# Binding a Roseibium flavin oxidoreductase with a minibinder

This site on a flavin oxidoreductase from Roseibium mixes charged side chains, aromatic rings and exposed backbone. A binder must cover the nonpolar surfaces while compensating polar groups for the water they lose.

Target: MTANHPLKDLRKALGRFTTGICIAATRKPDGSPVGLTINSFNSVSLDPPLVLWSIAGHAMSAPVFSEAEGFAISVLGADQRQVADRFAGPGDRFAFDDWAFGDHGAPFIRRAIAVFECRTVFQYEGGDHTIHVGEVLKHWTRPGAPLIYMDGQYGRAYPAGKVAC

Starting minibinder, 79 residues: MMTDEEIIEKEWEYLKSQGITEEEFLEFLRALVRASPDDDELLAAYADFLARQGLLGGFDPSVPYDDLIKAAREYLRRQ

This is the structural model for those sequences.
């Protein structure tokens, strides 16, 4: 076993910061959907209502998001690990029925605990990623505990004093 | 349209640039092949690798499972 690569060490450190898990999705010019699992979603502003997320330039869908007018973010619940796996892996990600096109054209996950339908307002280069900032055009929530990601593992949130895993 | 060989080589070059060792990559491919008769197990193995390595949101192949597995088997055979 040799010393770890500097980027692997950095990713391990970044993984100490707990996040939720989301699906970022948009629509190609031909009308077909595209989406991927992310842990980079965050809020930016309340007025105007802005959110951000980032995508690696290596991702096959990166050009689609860069050319699209908008996107949707679906925040996954603790019981939606399978959806997180689906949008992280190979195959036809949209060959199931727990999604739909939103009012503003981007796909969303039907049973997500929060959905943000966004218009893209800024894109910034962030080294090997592109940062997308969207203005929230429509949002809604559903009851449910969030799917949690920390230390390269999925888990769920518990009240203070309980162990999450 | 990428060939099976091009798919695996592109993925390996990217993963190598992210600090994944050849042994880790071979174990990843072996896990995919071991799981392959079951699409749910295959998806879980793939997603688990990316999650454990901190690579969510950066690795987004759009290939059928059968093509991925065929490419993985061929790559492993040549090792």
């Amino acid at each position: 076993m040799t010393a770890n690569h500097p980027l692997k060490d950095l990713r391990k450190a970044l993984g100490r910061f707990t996040t939720g898990i989301c699906i970022a999705a948009t629509r190609k010019p031909d009308g077909s959907p595209v989406g991927l699992t992310i842990n980079s979603f965050n809020s930016v502003s309340l007025d105007p209502p802005l959110v951000l997320w980032s995508i690696a330039g290596h991702a096959m869908s990166a050009p689609v998001f860069s050319e699209a007018e908008g996107f949707a973010i679906s925040v996954l619940g603790a019981d939606q690990r399978q959806v997180a796996d689906r949008f992280a892996g190979p195959g036809d990600r949209f060959a199931f029925d727990d999604w739909a096109f939103g009012d503003h054209g981007a796909p969303f996950i039907r049973r997500a605990i929060a959905v943000f339908e966004c218009r893209t307002v800024f894109q910034y280069e962030g080294g090997d990623h592109t940062i997308h900032v969207g203005e929230v055009l429509k949002h809604w929530t559903r009851p449910g505990a969030p799917l949690i990601y920390m230390d390269g593992q999925y888990g769920r949130a518990y009240p203070a004093g309980k162990v999450a895993c | 349209m990428m060939t099976d060989e091009e798919i695996i080589e592109k993925e390996w070059e990217y993963l190598k640039s992210q600090g994944i060792t050849e042994e880790e990559f071979l174990e990843f491919l072996r896990a995919l092949v071991r799981a392959s008769p079951d699409d749910d197990e295959l998806l879980a193995a793939y997603a688990d690798f990316l999650a454990r390595q901190g690579l969510l949101g950066g690795f987004d192949p759009s290939v059928p499972y059968d093509d991925l597995i065929k490419a993985a088997r061929e790559y492993l055979r040549r090792q």

All structures and outcomes here are computed from models of the interface, not measured. Each mutant is made from and compared with the reference, the best design so far. Changes are always in the binder, and its partners are labelled as target residues.

## The loops and adjoining helices

V63→I enlarges a residue that grazes target P90 from the long loop between binder helices 3 and 4. Computed binding holds level, and valine stays. I63 forms a backbone hydrogen bond with target G91, but its extra carbon seems to add little.

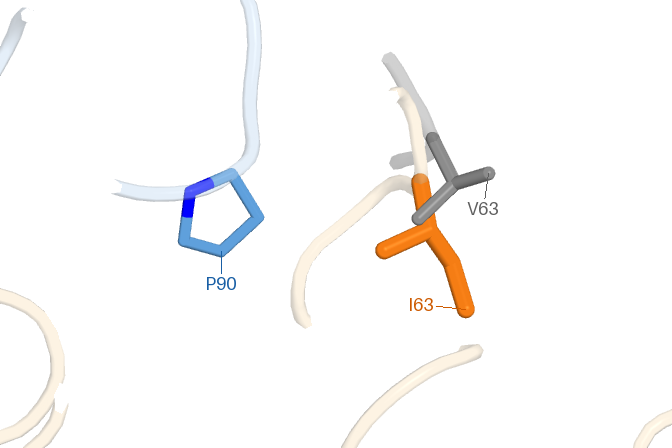
V63→I beside target P90, with the old side chain gray, the new one orange and the target blue. The close-ups each come from a single predicted structure, whose polar contacts are dashed; some don't hold up in repeat predictions, and the text doesn't count them.

In K10→T/G19→P/L56→I, K10 has no steady partner, the G19 backbone bonds to target K8, and L56 rests against target T37 and Y149. Computed binding falls sharply, with no reliable pose. Proline may restrict the turn, or isoleucine's branch near the backbone may fit poorly.

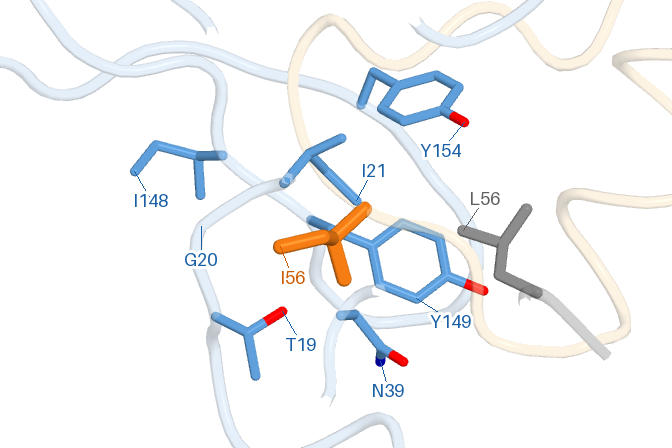
L56→I overlaid on the earlier pose, near target I21, Y149 and Y154.

G58→E adds a side chain where the long loop skims target A56, H58 and A59. Computed binding goes up, making this the reference. E58 hydrogen-bonds to target H129, plausibly a good match of carboxylate and imidazole. Binder G57 loses its backbone bonds, while L56 reaches target Y154 and binder R52 bonds to target G152.

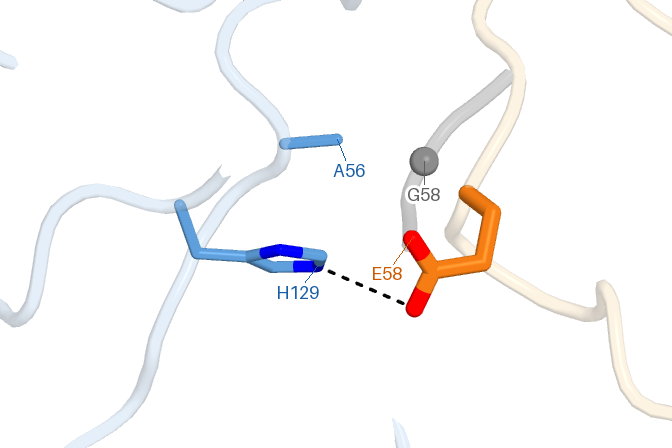
G58→E with target A56 and H129.

E24→K/D48→S/L56→G alters two acids, paired with target K8 and R81 respectively, and the leucine against target T37, Y149 and Y154. Computed binding drops steeply. No dependable pose emerges, but losing salt bridges and nonpolar bulk together is a likely cause.

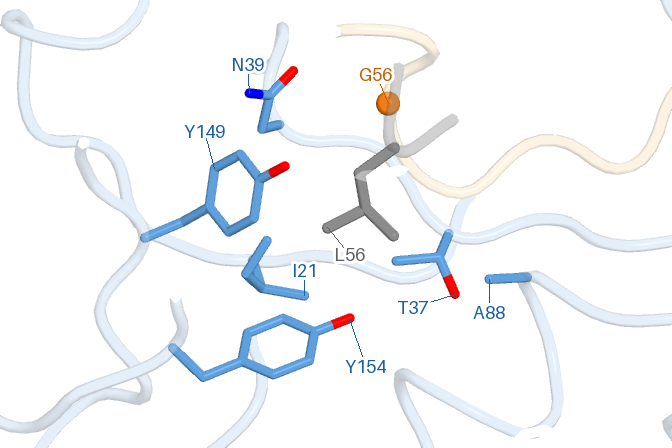
L56→G among target T37, Y149 and Y154.

In A44→L/L55→A/F59→V, A44 brushes target D85, while L55 and F59 lie against target R11 and H58 respectively. Computed binding goes down. The pose shifts, and L44 meets target D85 as binder L43 leaves it. Both shortened loop residues lose their packing, which may outweigh new hydrogen bonds elsewhere.

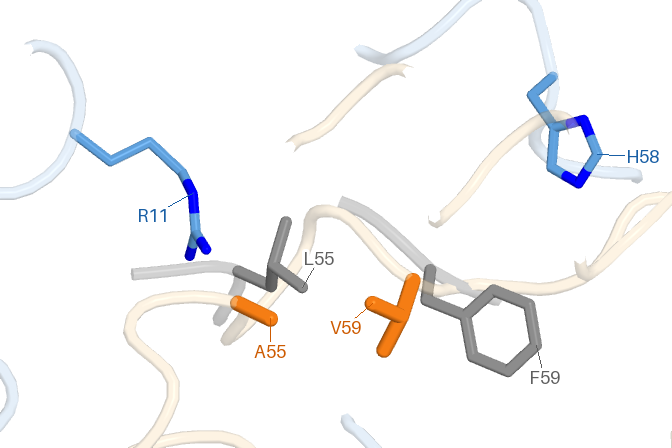
L55→A and F59→V with target R11 and H58.

Y14→R/L50→F/V63→Q replaces a ring against target H58, a leucine grazing target A88 and Y149, and a valine now backbone-bonded to target G91. Computed binding declines. None of the new residues holds a steady contact, and binder D60 loses some of its own, so the cost may be spread out.

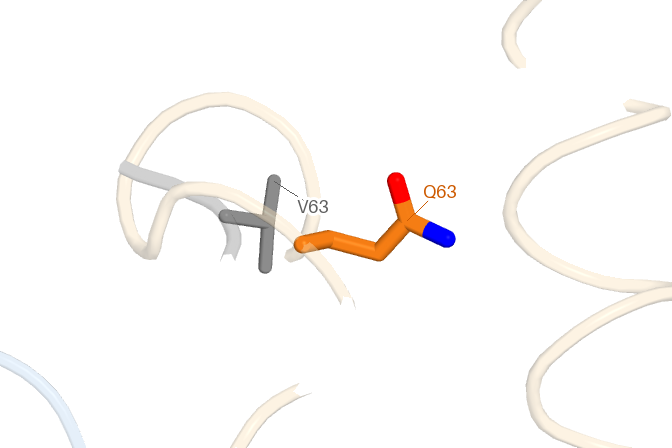
V63→Q with the old binder overlaid on the new pose and no target residue close enough to draw.

In G19→S/R52→S/Y65→T, G19 skims target H5 and K8, R52 bonds through its backbone to target G152, and Y65 covers target P90 and G91. Computed binding rises, and all three changes carry forward. S19 nestles against both its neighbours and hydrogen-bonds to target H5, while S52 keeps the backbone bond and T65 still touches target P90. Serine's small polar side chain at 19 may help, though it is not tested alone.

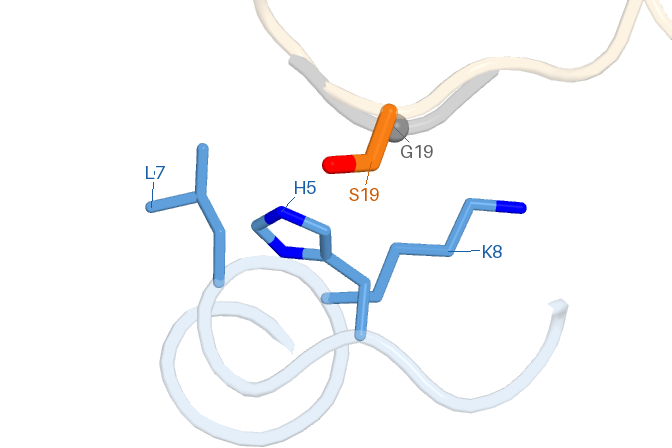
G19→S with target H5, L7 and K8.

P37→E/S52→R/E58→A changes a proline without steady contacts, the serine bonded to target G152, and the glutamate bonded to target H58 and H129. The result is a large fall in computed binding. E37 finds no partner and R52 keeps the backbone bond, but A58 loses both hydrogen bonds. Given the earlier gain from glutamate alone, its removal is the likeliest cause.

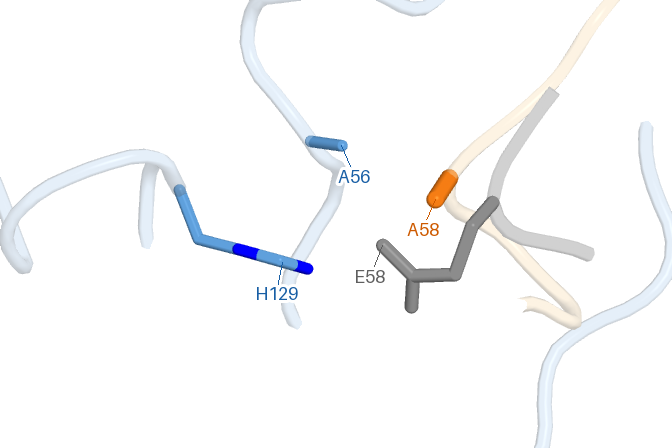
E58→A with target A56 and H129.

D48→A/L55→Y/L56→F removes the acid paired with target R81 and enlarges two leucines, one on target R11 and one on target T37, Y149 and Y154. Computed binding plunges, leaving the pose uncertain. The rings may crowd the site, or the missing salt bridge may be responsible.

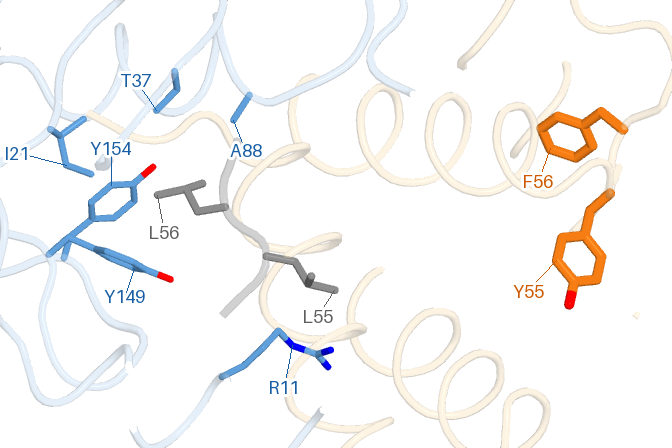
L56→F and L55→Y overlaid on the earlier pose, near target R11, T37, Y149 and Y154.

In S17→W/D60→V/V63→F, S17 grazes target L7, D60 bonds to target S61 and pairs with target R93, and V63 bonds to target G91. Computed binding goes down. W17 still only grazes and F63 retains the backbone bond, but V60 loses the polar contacts. The nearby arginine and hydroxyl probably favor a carboxylate.

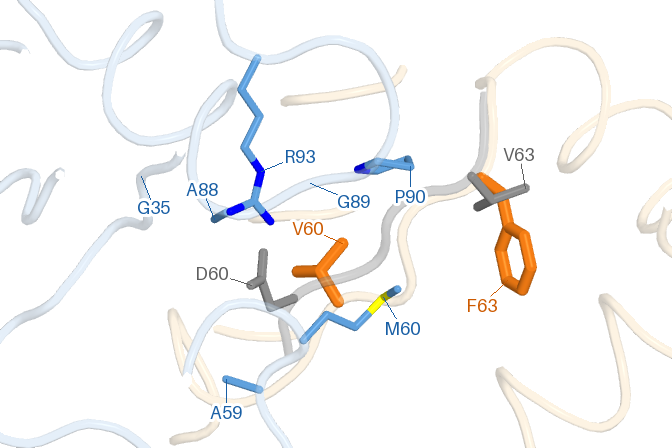
D60→V and V63→F near target M60, P90 and R93.

## The helical faces and their neighbours

E24→Q/L43→R/A44→D changes the acid paired with target K8, a helix 3 leucine on target D85, G89 and P90, and an alanine near target R81 and D85. Computed binding falls far, and the binder cannot be placed reliably. Possible reasons include the lost salt bridge, a charge at a packing position, and repulsion between binder D44 and target D85.

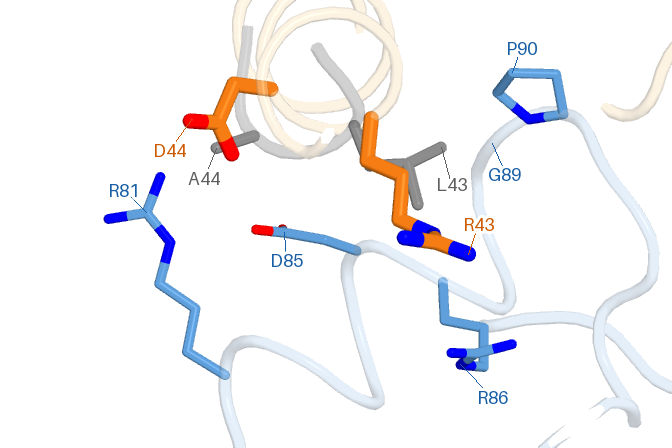
L43→R and A44→D near target R81, D85, R86 and P90.

Y14→F removes the hydroxyl from the helix 1 ring against target H58. Up goes computed binding, and F14 joins the reference. It lies against the same histidine, so the contacts do not explain the gain. Perhaps a ring without a hydroxyl sheds water more easily.

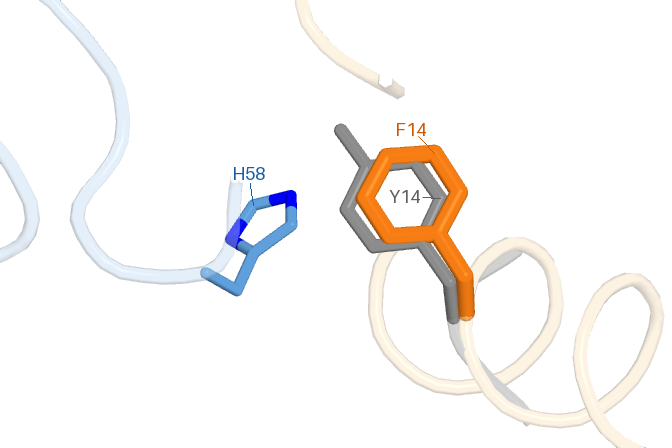
Y14→F beside target H58.

In Q18→A/E58→R/L68→I, the Q18 backbone bonds to target R11, E58 bonds to target H58 and H129, and L68 touches target P90. Computed binding drops greatly, with no trustworthy pose. Reversing the charge at 58 is a plausible cause, although the other changes may contribute.

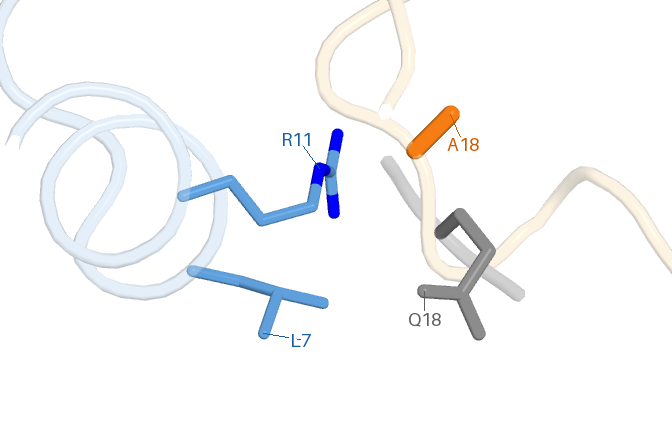
Q18→A overlaid on the earlier pose, near target L7 and R11.

S19→G/A51→M/T65→Y alters residues resting on target K8, Y149 and P90 respectively, with A51 also backbone-bonded to that tyrosine. Computed binding decreases. M51 and Y65 touch more residues, but the hydrogen bond disappears, G19 barely reaches the target, and L56 leaves target Y154. Methionine may be displacing that leucine.

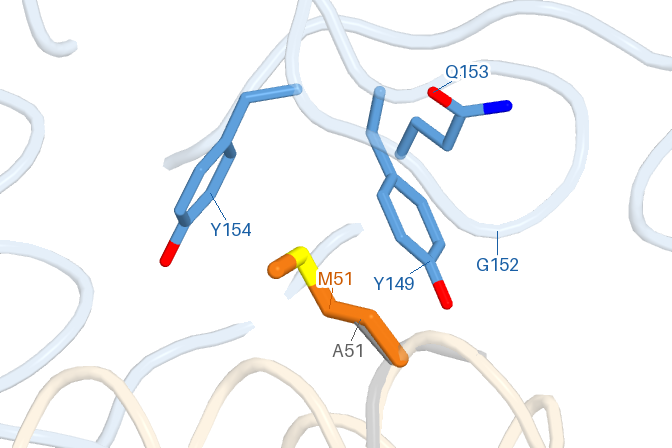
A51→M with target Y149, G152, Q153 and Y154.

In S52→E/S62→G/T65→Y, S52 now only skims target G152, S62 touches target M60, and T65 sits on target P90. Computed binding goes up, and the changes are kept. E52 remains peripheral, the G62 backbone bonds to target H58, and Y65 covers target G89 and P90 while bonding to the backbone of target A88. Binder K10 and E11 also reach target H58. Glycine may let the loop resettle, but no single change can be credited.

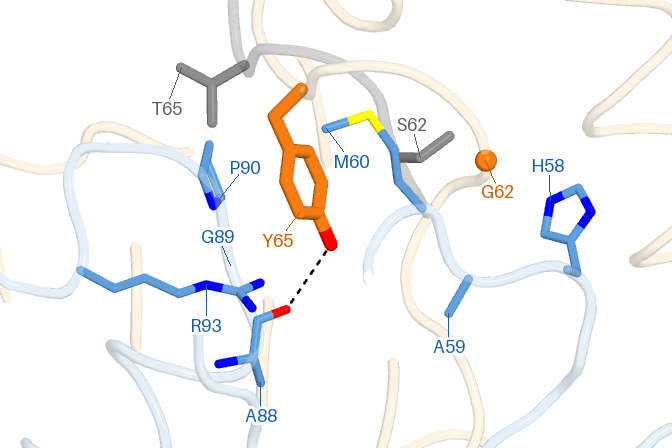
T65→Y and S62→G near target H58, M60, A88 and P90, with the old binder overlaid on the new pose.

## The whole interface

The best design carries Y14→F/G19→S/R52→E/G58→E/S62→G, with tyrosine restored at 65. Its predicted interface is confident, and its computed binding is far above that of the start.

Final design: MMTDEEIIEKEWEFLKSQSITEEEFLEFLRALVRASPDDDELLAAYADFLAEQGLLGEFDPGVPYDDLIKAAREYLRRQ

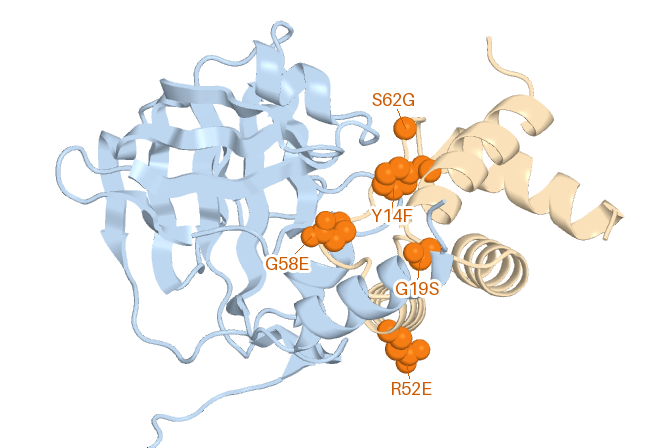
The final complex, with the target pale blue, the binder pale orange and side chains that differ from the start as orange spheres.

The predictions most clearly favor glutamate at binder position 58, facing target H129, and phenylalanine at 14, against target H58, since each helps as a single change. Combined changes suggest keeping acids at 24, 48 and 60 opposite target K8, R81 and R93. They also favor leucine at 56 and a small alanine at 51 by the target's Y149 and Y154, serine at 19, and flexible glycine at 62. Binder L43, Y46 and Y65 supply nonpolar surface around target P90, although threonine also serves at 65.

The same predictions argue against neutralizing or reversing those acids, reshaping L56, putting charge at 43, or adding bulk merely to touch more of the target.